A nanobody against the loop surface of a phage tail protein

The surface covered by the nanobody was made mostly of loops, where several threonines lay among a phenylalanine, some small residues and a few charged side chains. It belonged to a phage tail protein from a Pseudomonadota bacterium, and the sequence used may represent only one domain. All structures and effects described here came from comparing computed models of the interface, and none was measured.

The target sequence was: MIYRNFYKTISDGTIDLDSDTIKVMLCDGSYVPDISHEFKSHITGEVTGTGYTAGGATLANKSIVLDGNESKFDADDVIWGGSTLTARFAVMYASTGVDATSPLIGVWDFGSDKSTNNSAFELTWSSTGILRFKAAA

The starting nanobody was: QVQLVESGGGLVQPGGSLRLSCAASGFTFSNYIMNWYRQVPGQGLEWVTSIFPFGFTNYADSVKGRFTVSRDNPKSTVSLQMNSLKPEDTGVYYCMAVTLRDENNRHWGQGTQVTVSS

Predicted structure:
Amino acid sequence: MIYRNFYKTISDGTIDLDSDTIKVMLCDGSYVPDISHEFKSHITGEVTGTGYTAGGATLANKSIVLDGNESKFDADDVIWGGSTLTARFAVMYASTGVDATSPLIGVWDFGSDKSTNNSAFELTWSSTGILRFKAAA
Amino acid sequence: QVQLVESGGGLVQPGGSLRLSCAASGFTFSNYIMNWYRQVPGQGLEWVTSIFPFGFTNYADSVKGRFTVSRDNPKSTVSLQMNSLKPEDTGVYYCMAVTLRDENNRHWGQGTQVTVSS
Repeated sequence: MIYRNFYKTISDGTIDLDSDTIKVMLCDGSYVPDISHEFKSHITGEVTGTGYTAGGATLANKSIVLDGNESKFDADDVIWGGSTLTARFAVMYASTGVDATSPLIGVWDFGSDKSTNNSAFELTWSSTGILRFKAAA
Repeated sequence: QVQLVESGGGLVQPGGSLRLSCAASGFTFSNYIMNWYRQVPGQGLEWVTSIFPFGFTNYADSVKGRFTVSRDNPKSTVSLQMNSLKPEDTGVYYCMAVTLRDENNRHWGQGTQVTVSS
């Protein structure tokens, strides 16, 4: 799910997906995804656990490329090694290091609680990319 | 050298108004999100408002409708118009700059005192 405010922040140049700090945090099932949430300060239920640092992980090797009639945003998969945690959602946001100024991008629902016990928690992005931007016909 | 210099603080009666200003130098002002924070006596540092490079603004609930943040990118200044001031608005107001380019990069001003008292 894409947060409603992301369409504004990408359109007005607030977020530059390629050059800005983009992070993914994990949330447990107590978070209730709300399309109207705008900033990291609106997010509740961030997980705690061994191998996880508050705020999540920074996306590495981000790219924006043309792929046919679409633009594709992609990055490396995200791994929390040696982790002991339970998560339901991944929340992506652009980060200033300050929750109130860190705009939200999207939330991915795993469909159920996913747990690790001293093992790797992995977010594997689709082979078609993280986000795709498509011209309307 | 990065500098943020606040001005416009002072003593004002409850219900009055003040306008704070923050002059920035030593960085590309138009790439930064500008913030106002306040240190209220006996409390921690409290976020007040933010203004993004293209004019998008956000406010703490305690100041919505009373405070207005604005920026002048050519002059590298950010301003805070404070209306309907209350004694609980008393504190030291800080200008702070952050960027989405580097979440570890932030700059603070030295602060300006605002006192709301009869």

Residues were numbered sequentially along each chain, without an antibody numbering scheme. In the starting model, the binder's CDR2 covered target Asp12 to Thr14, Phe39, Thr101 and Pro103, while CDR3 lay against target Asp20, Thr21, Lys23 and Ala94 to Gly97. Each step was made on the best design so far, called the current lead.

The first step changed binder phenylalanine 56 to leucine, at a CDR2 position that rested against target Phe39. Checked in silico, the mutation looked like an upgrade and was carried forward. Leu56 kept that contact, and binder Asn58 gained a hydrogen bond to the backbone of target Ala100. The smaller hydrophobic side chain may have let CDR2 settle closer.

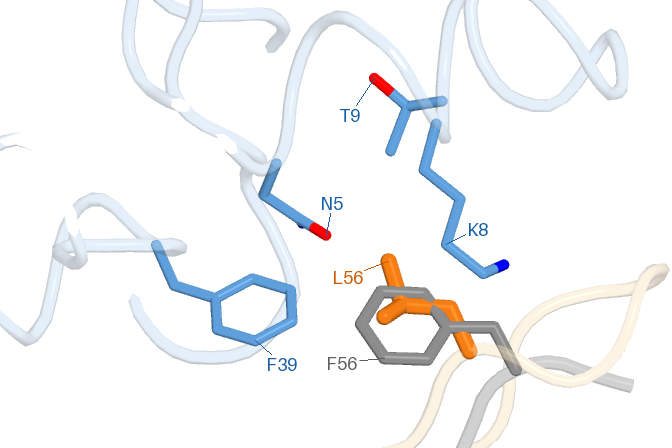
Binder phenylalanine 56 to leucine near target Thr9 and Phe39, with the old side chain gray, the new one orange and target residues blue. The close-ups each come from a single predicted structure, whose polar contacts are dashed; the description keeps to bonds found in a majority of the models.

The second step changed leucine 100 to isoleucine in CDR3. The leucine lay against target Asp20, Ala94, Ser95 and Thr96, and its backbone hydrogen-bonded to target Thr21. In silico, the variant's affinity declined sharply relative to the current lead. No reliable bound arrangement emerged, although branching next to the backbone could plausibly have disturbed both the fit and the hydrogen bonding.

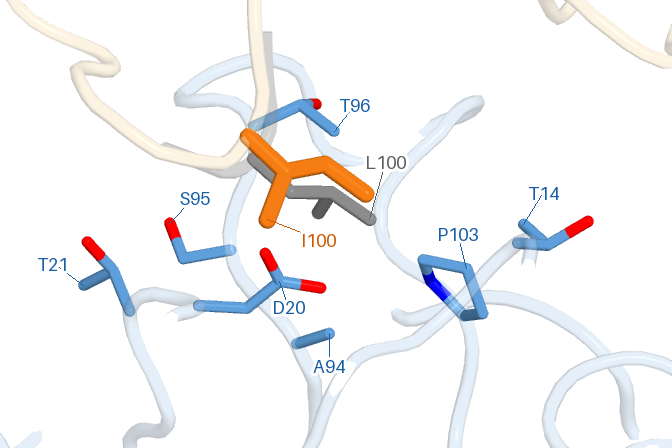
Binder leucine 100 to isoleucine among target Asp20, Thr21 and Ala94 to Thr96.

Next, binder valine 98, a CDR3 residue in contact with target Thr96, was changed to asparagine. Predicted binding remained comparable, and the valine was retained. Asn98 only grazed target Thr96, Val98 and Thr101, and binder Ile33 lost its contact with target Thr101. A new hydrogen bond from binder Glu103 to the backbone of target Gly97 may have compensated.

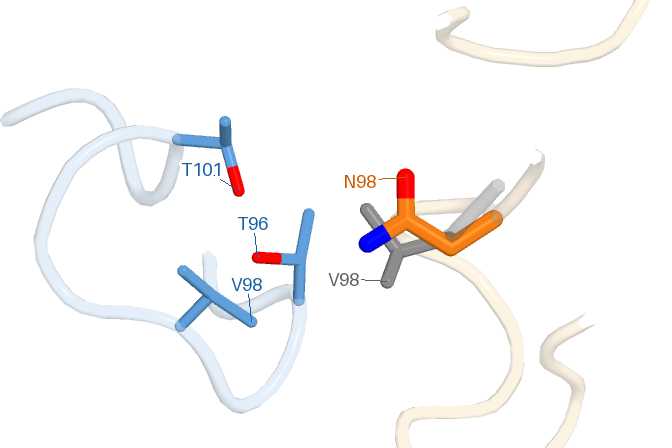
Binder valine 98 to asparagine beside target Thr96, Val98 and Thr101.

The fourth step changed arginine 101 to asparagine in CDR3, where the arginine touched target Ser19 and formed a salt bridge with target Asp20. On computation, this looked like a downgrade. Asn101 barely reached target Ser19, Asp20 and Thr21, suggesting that a short neutral amide could not replace the charge pair.

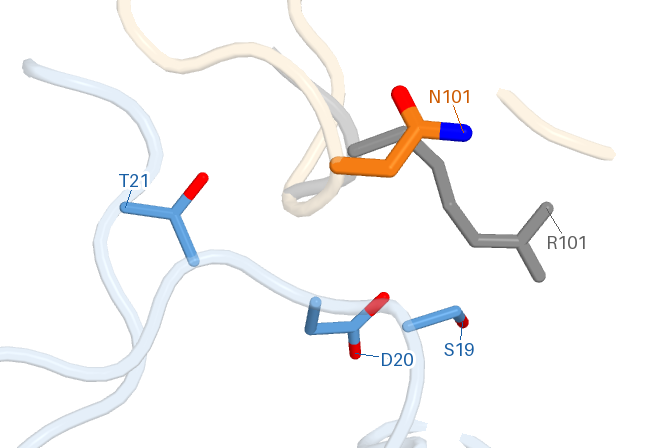
Binder arginine 101 to asparagine opposite target Ser19, Asp20 and Thr21.

The fifth step combined threonine 99 to valine with aspartate 102 to tyrosine. Both CDR3 residues made only glancing contact, the first with target Ser95 and Thr96 and the second with target Thr21. Modelled affinity fell far below that of the current lead. The binder could not be placed with confidence, and such light original contacts neither explained the loss nor singled out either mutation.

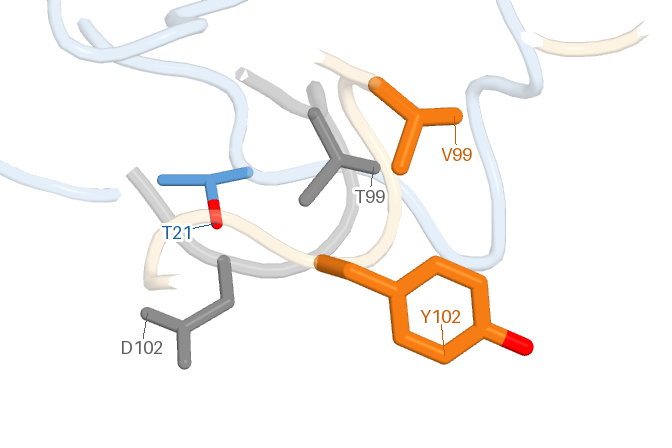
Binder threonine 99 to valine and aspartate 102 to tyrosine, with target Thr21.

The sixth step changed phenylalanine 52 to tyrosine in CDR2, where the ring sat among target Thr14, Phe39, Thr101 and Pro103. Predicted binding deteriorated. Tyr52 kept these neighbours and added a hydrogen bond to the backbone of target Thr101, so the contacts alone did not explain the result. Stripping water from the hydroxyl may have cost more than the bond returned.

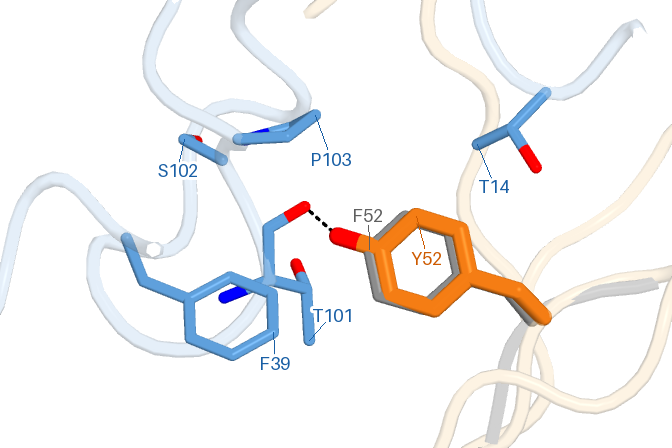
Binder phenylalanine 52 to tyrosine among target Thr14, Phe39, Thr101 and Pro103.

The seventh step changed arginine 106 to methionine, replacing a CDR3 side chain that hydrogen-bonded to the backbone of target Gly97. Checked in silico, the variant looked like a weaker binder. Met106 merely brushed target Val98, and its inability to donate a side-chain hydrogen bond was a likely cause.

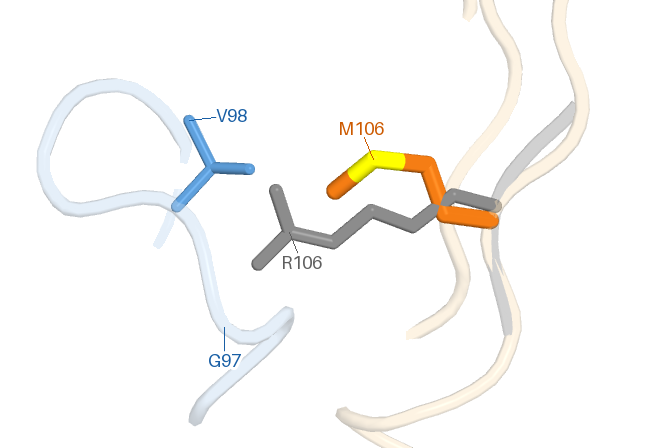
Binder arginine 106 to methionine near target Gly97 and Val98.

The eighth step returned binder leucine 56 to phenylalanine and changed valine 98 to serine, at positions touching target Phe39 and Thr96 respectively. Computed affinity declined steeply, and the model gave no dependable complex. The reversal undid an earlier gain and probably contributed, but this step could not separate the two mutations.

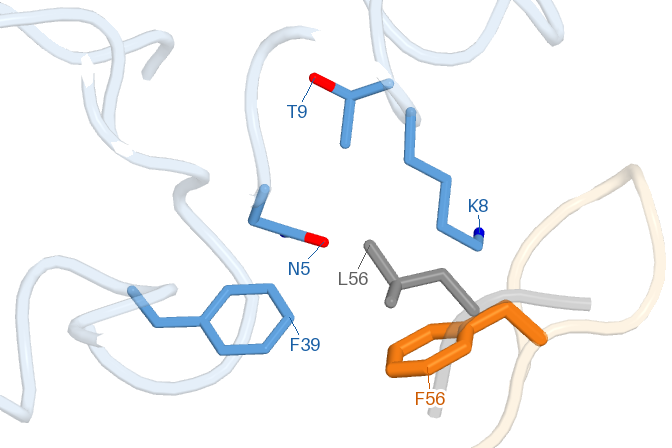
Binder leucine 56 to phenylalanine near target Asn5, Lys8, Thr9 and Phe39.

The ninth step changed arginine 101 to histidine and glutamate 103 to threonine in CDR3. The arginine paired with target Asp20, while the glutamate paired with target Lys23, hydrogen-bonded to target Ser95 and lay against target Thr21 and Thr96. Predicted binding deteriorated greatly. No trustworthy placement was found, perhaps because the shorter, largely neutral replacements could sustain neither salt bridge.

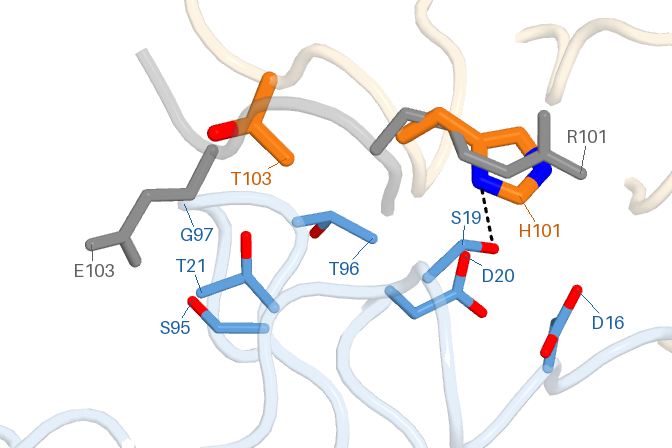
Binder arginine 101 to histidine and glutamate 103 to threonine, with target Asp20, Thr21 and Ser95.

The tenth step changed phenylalanine 54 to arginine in CDR2, where the ring had covered target Gly13 and Thr14. In silico this looked like an upgrade, and the variant, carrying Arg54 and Leu56, became the current lead. Arg54 lay against target Asp12 and hydrogen-bonded to its backbone. A flexible, positive donor probably suited this acidic spot better than a ring, although no salt bridge was seen.

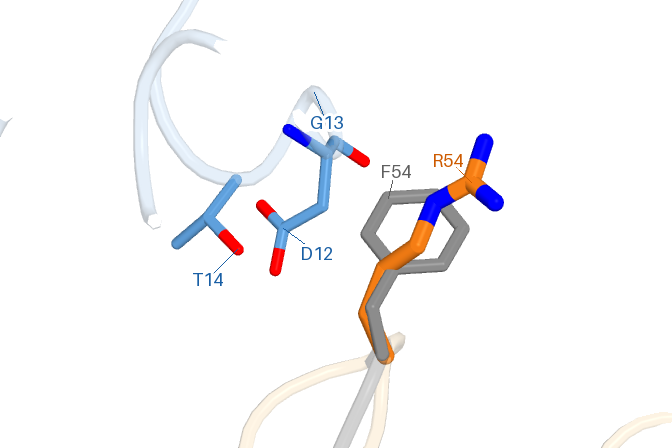
Binder phenylalanine 54 to arginine beside target Asp12, Gly13 and Thr14.

The eleventh step paired leucine 100 to valine with glutamate 103 to tyrosine. Both CDR3 residues contacted target Thr21, Ser95 and Thr96, and the glutamate also held target Lys23. Modelled affinity dropped far below that of the current lead, with no convincing bound structure. Valine branches as isoleucine does, and tyrosine cannot form the salt bridge, so either or both could have been responsible.

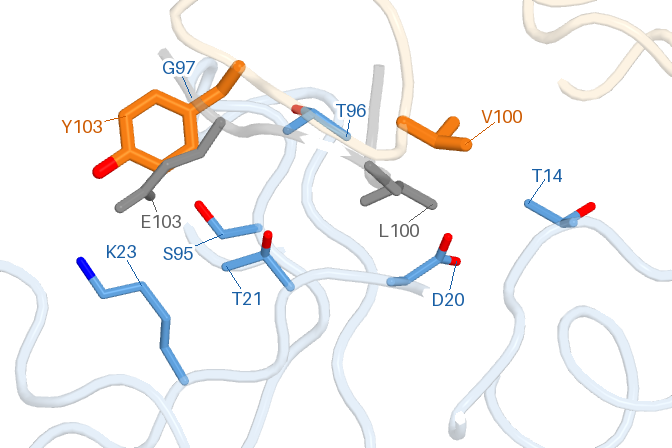
Binder leucine 100 to valine and glutamate 103 to tyrosine, with target Thr21, Lys23, Ser95 and Thr96.

The twelfth step changed isoleucine 33 to glutamine, at a CDR1 position resting on target Thr101. Predicted binding deteriorated severely. Gln33 touched target Thr96 instead. Since the Thr101 contact had vanished without penalty in the third step, the likelier problem was a polar amide in a place where a hydrophobic residue may have supported the binding loops.

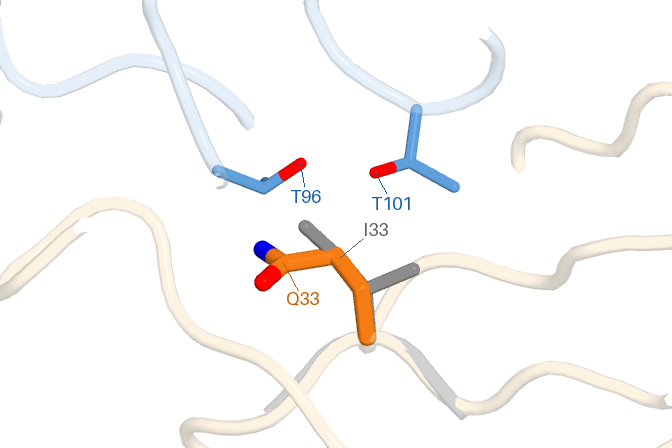
Binder isoleucine 33 to glutamine near target Thr96 and Thr101.

The thirteenth step changed binder asparagine 58 to tyrosine and threonine 99 to aspartate. The asparagine touched target Phe39 and hydrogen-bonded to the backbone of target Ala100, while the threonine skimmed target Ser95 and Thr96. On computation, the pair looked like a major downgrade. Tyr58 contacted target Phe39 and Thr101 without the hydrogen bond, Asp99 found no steady partner, and binder Phe52 lost target Phe39 and Pro103. The larger ring may have displaced CDR2, though the added charge could also have mattered.

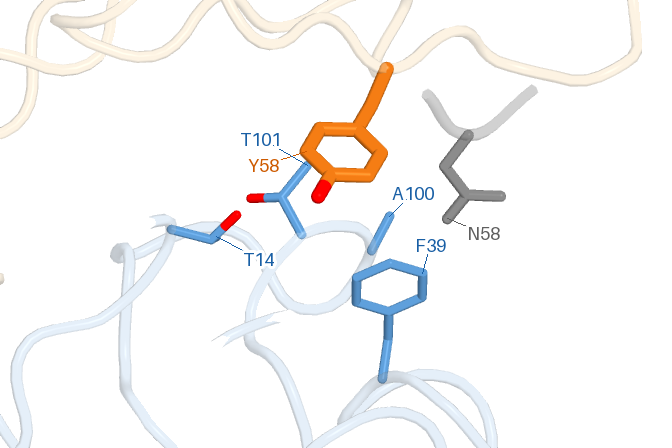
Binder asparagine 58 to tyrosine near target Phe39, Ala100 and Thr101.

The fourth residue substitution tried at binder position 98 or 99 without a change at position 56 was the fourteenth step, valine 98 to serine, where the valine lay against target Thr96. In silico, affinity declined relative to the current lead. Ser98 scarcely touched that threonine, although the backbone of binder Arg101 gained a hydrogen bond to target Thr21. Looser packing was at most a partial explanation, because asparagine had loosened it too and been tolerated.

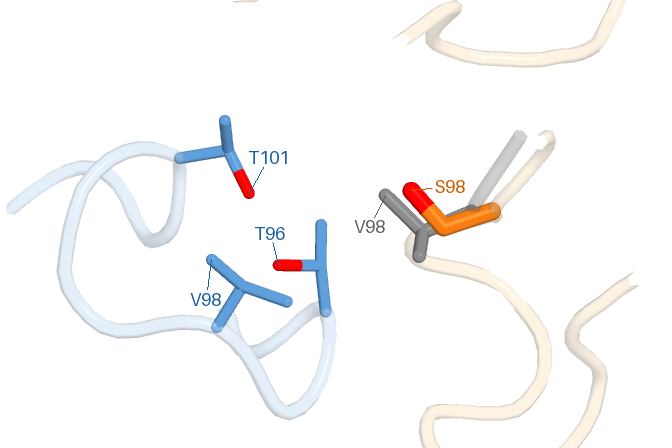
Binder valine 98 to serine beside target Thr96, Val98 and Thr101.

The fifteenth step changed binder leucine 56 to glycine and arginine 106 to leucine. The former rested on target Phe39, and the latter, in this lead, only grazed target Thr96 to Val98. Predicted binding deteriorated greatly, and the complex could not be modelled reliably. Lost hydrophobic contact, a more flexible CDR2 and the missing arginine may all have contributed.

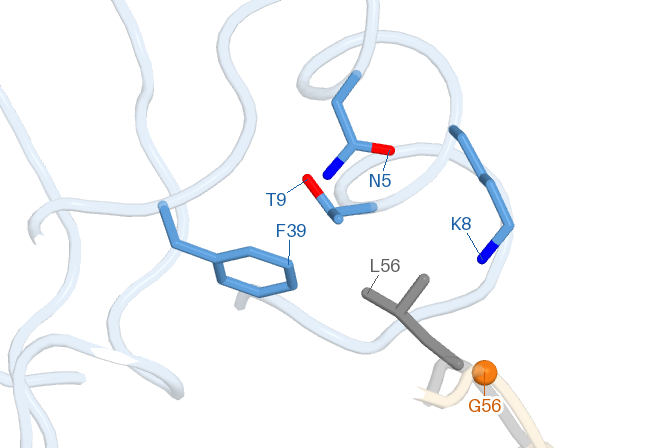
Binder leucine 56 to glycine near target Thr9 and Phe39.

The sixteenth step combined valine 98 to serine with aspartate 102 to serine in CDR3. The valine lay against target Thr96, and the aspartate lightly touched target Thr21. Checked in silico, the pair looked like a large upgrade and became the current lead. Both serines made only faint contact, but binder Leu100 reached target Pro103, binder Glu103 reached target Gly97, and the backbone of binder Arg101 hydrogen-bonded to target Thr21. Binder Ile33 and Arg54 lost their packing against target Thr101 and Asp12 respectively. Because Ser98 alone had been unfavourable on the same lead, Ser102 made the difference, perhaps by removing a negative charge near target Asp20 or by letting the loop resettle. Whether it would have helped without Ser98 was not tested.

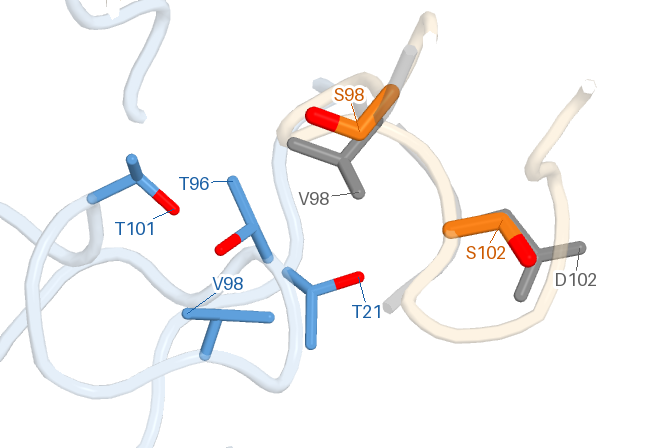
Binder valine 98 to serine and aspartate 102 to serine, with target Thr21 and Thr96.

This variant, carrying Arg54, Leu56, Ser98 and Ser102, was the best overall. Its interface was modelled with confidence, and it was predicted to bind far better than the starting nanobody.

Its sequence was: QVQLVESGGGLVQPGGSLRLSCAASGFTFSNYIMNWYRQVPGQGLEWVTSIFPRGLTNYADSVKGRFTVSRDNPKSTVSLQMNSLKPEDTGVYYCMASTLRSENNRHWGQGTQVTVSS

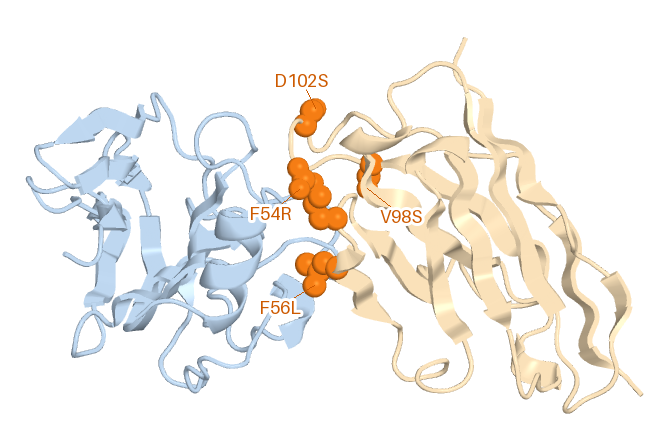
The whole final complex, with the target pale blue, the binder pale orange and the side chains that differ from the start as orange spheres.

Taken together, the predictions favoured a binder whose CDR3 set Leu100 against target Ala94 to Thr96 and paired its backbone with target Thr21, with a positive Arg101 facing target Asp20 and a negative Glu103 facing target Lys23. They also favoured arginine at binder position 106, and serine at 98 only when accompanied by serine at 102. In CDR2 they preferred a plain phenyl ring at 52, arginine at 54 for the backbone of target Asp12, and leucine at 56 against target Phe39, with Asn58 hydrogen-bonding nearby. They argued against β-branching at binder position 100, a ring hydroxyl at 52, glutamine in place of isoleucine at 33 and loss of the CDR3 salt bridges, although the evidence for positions 58 and 103 came only from paired mutations.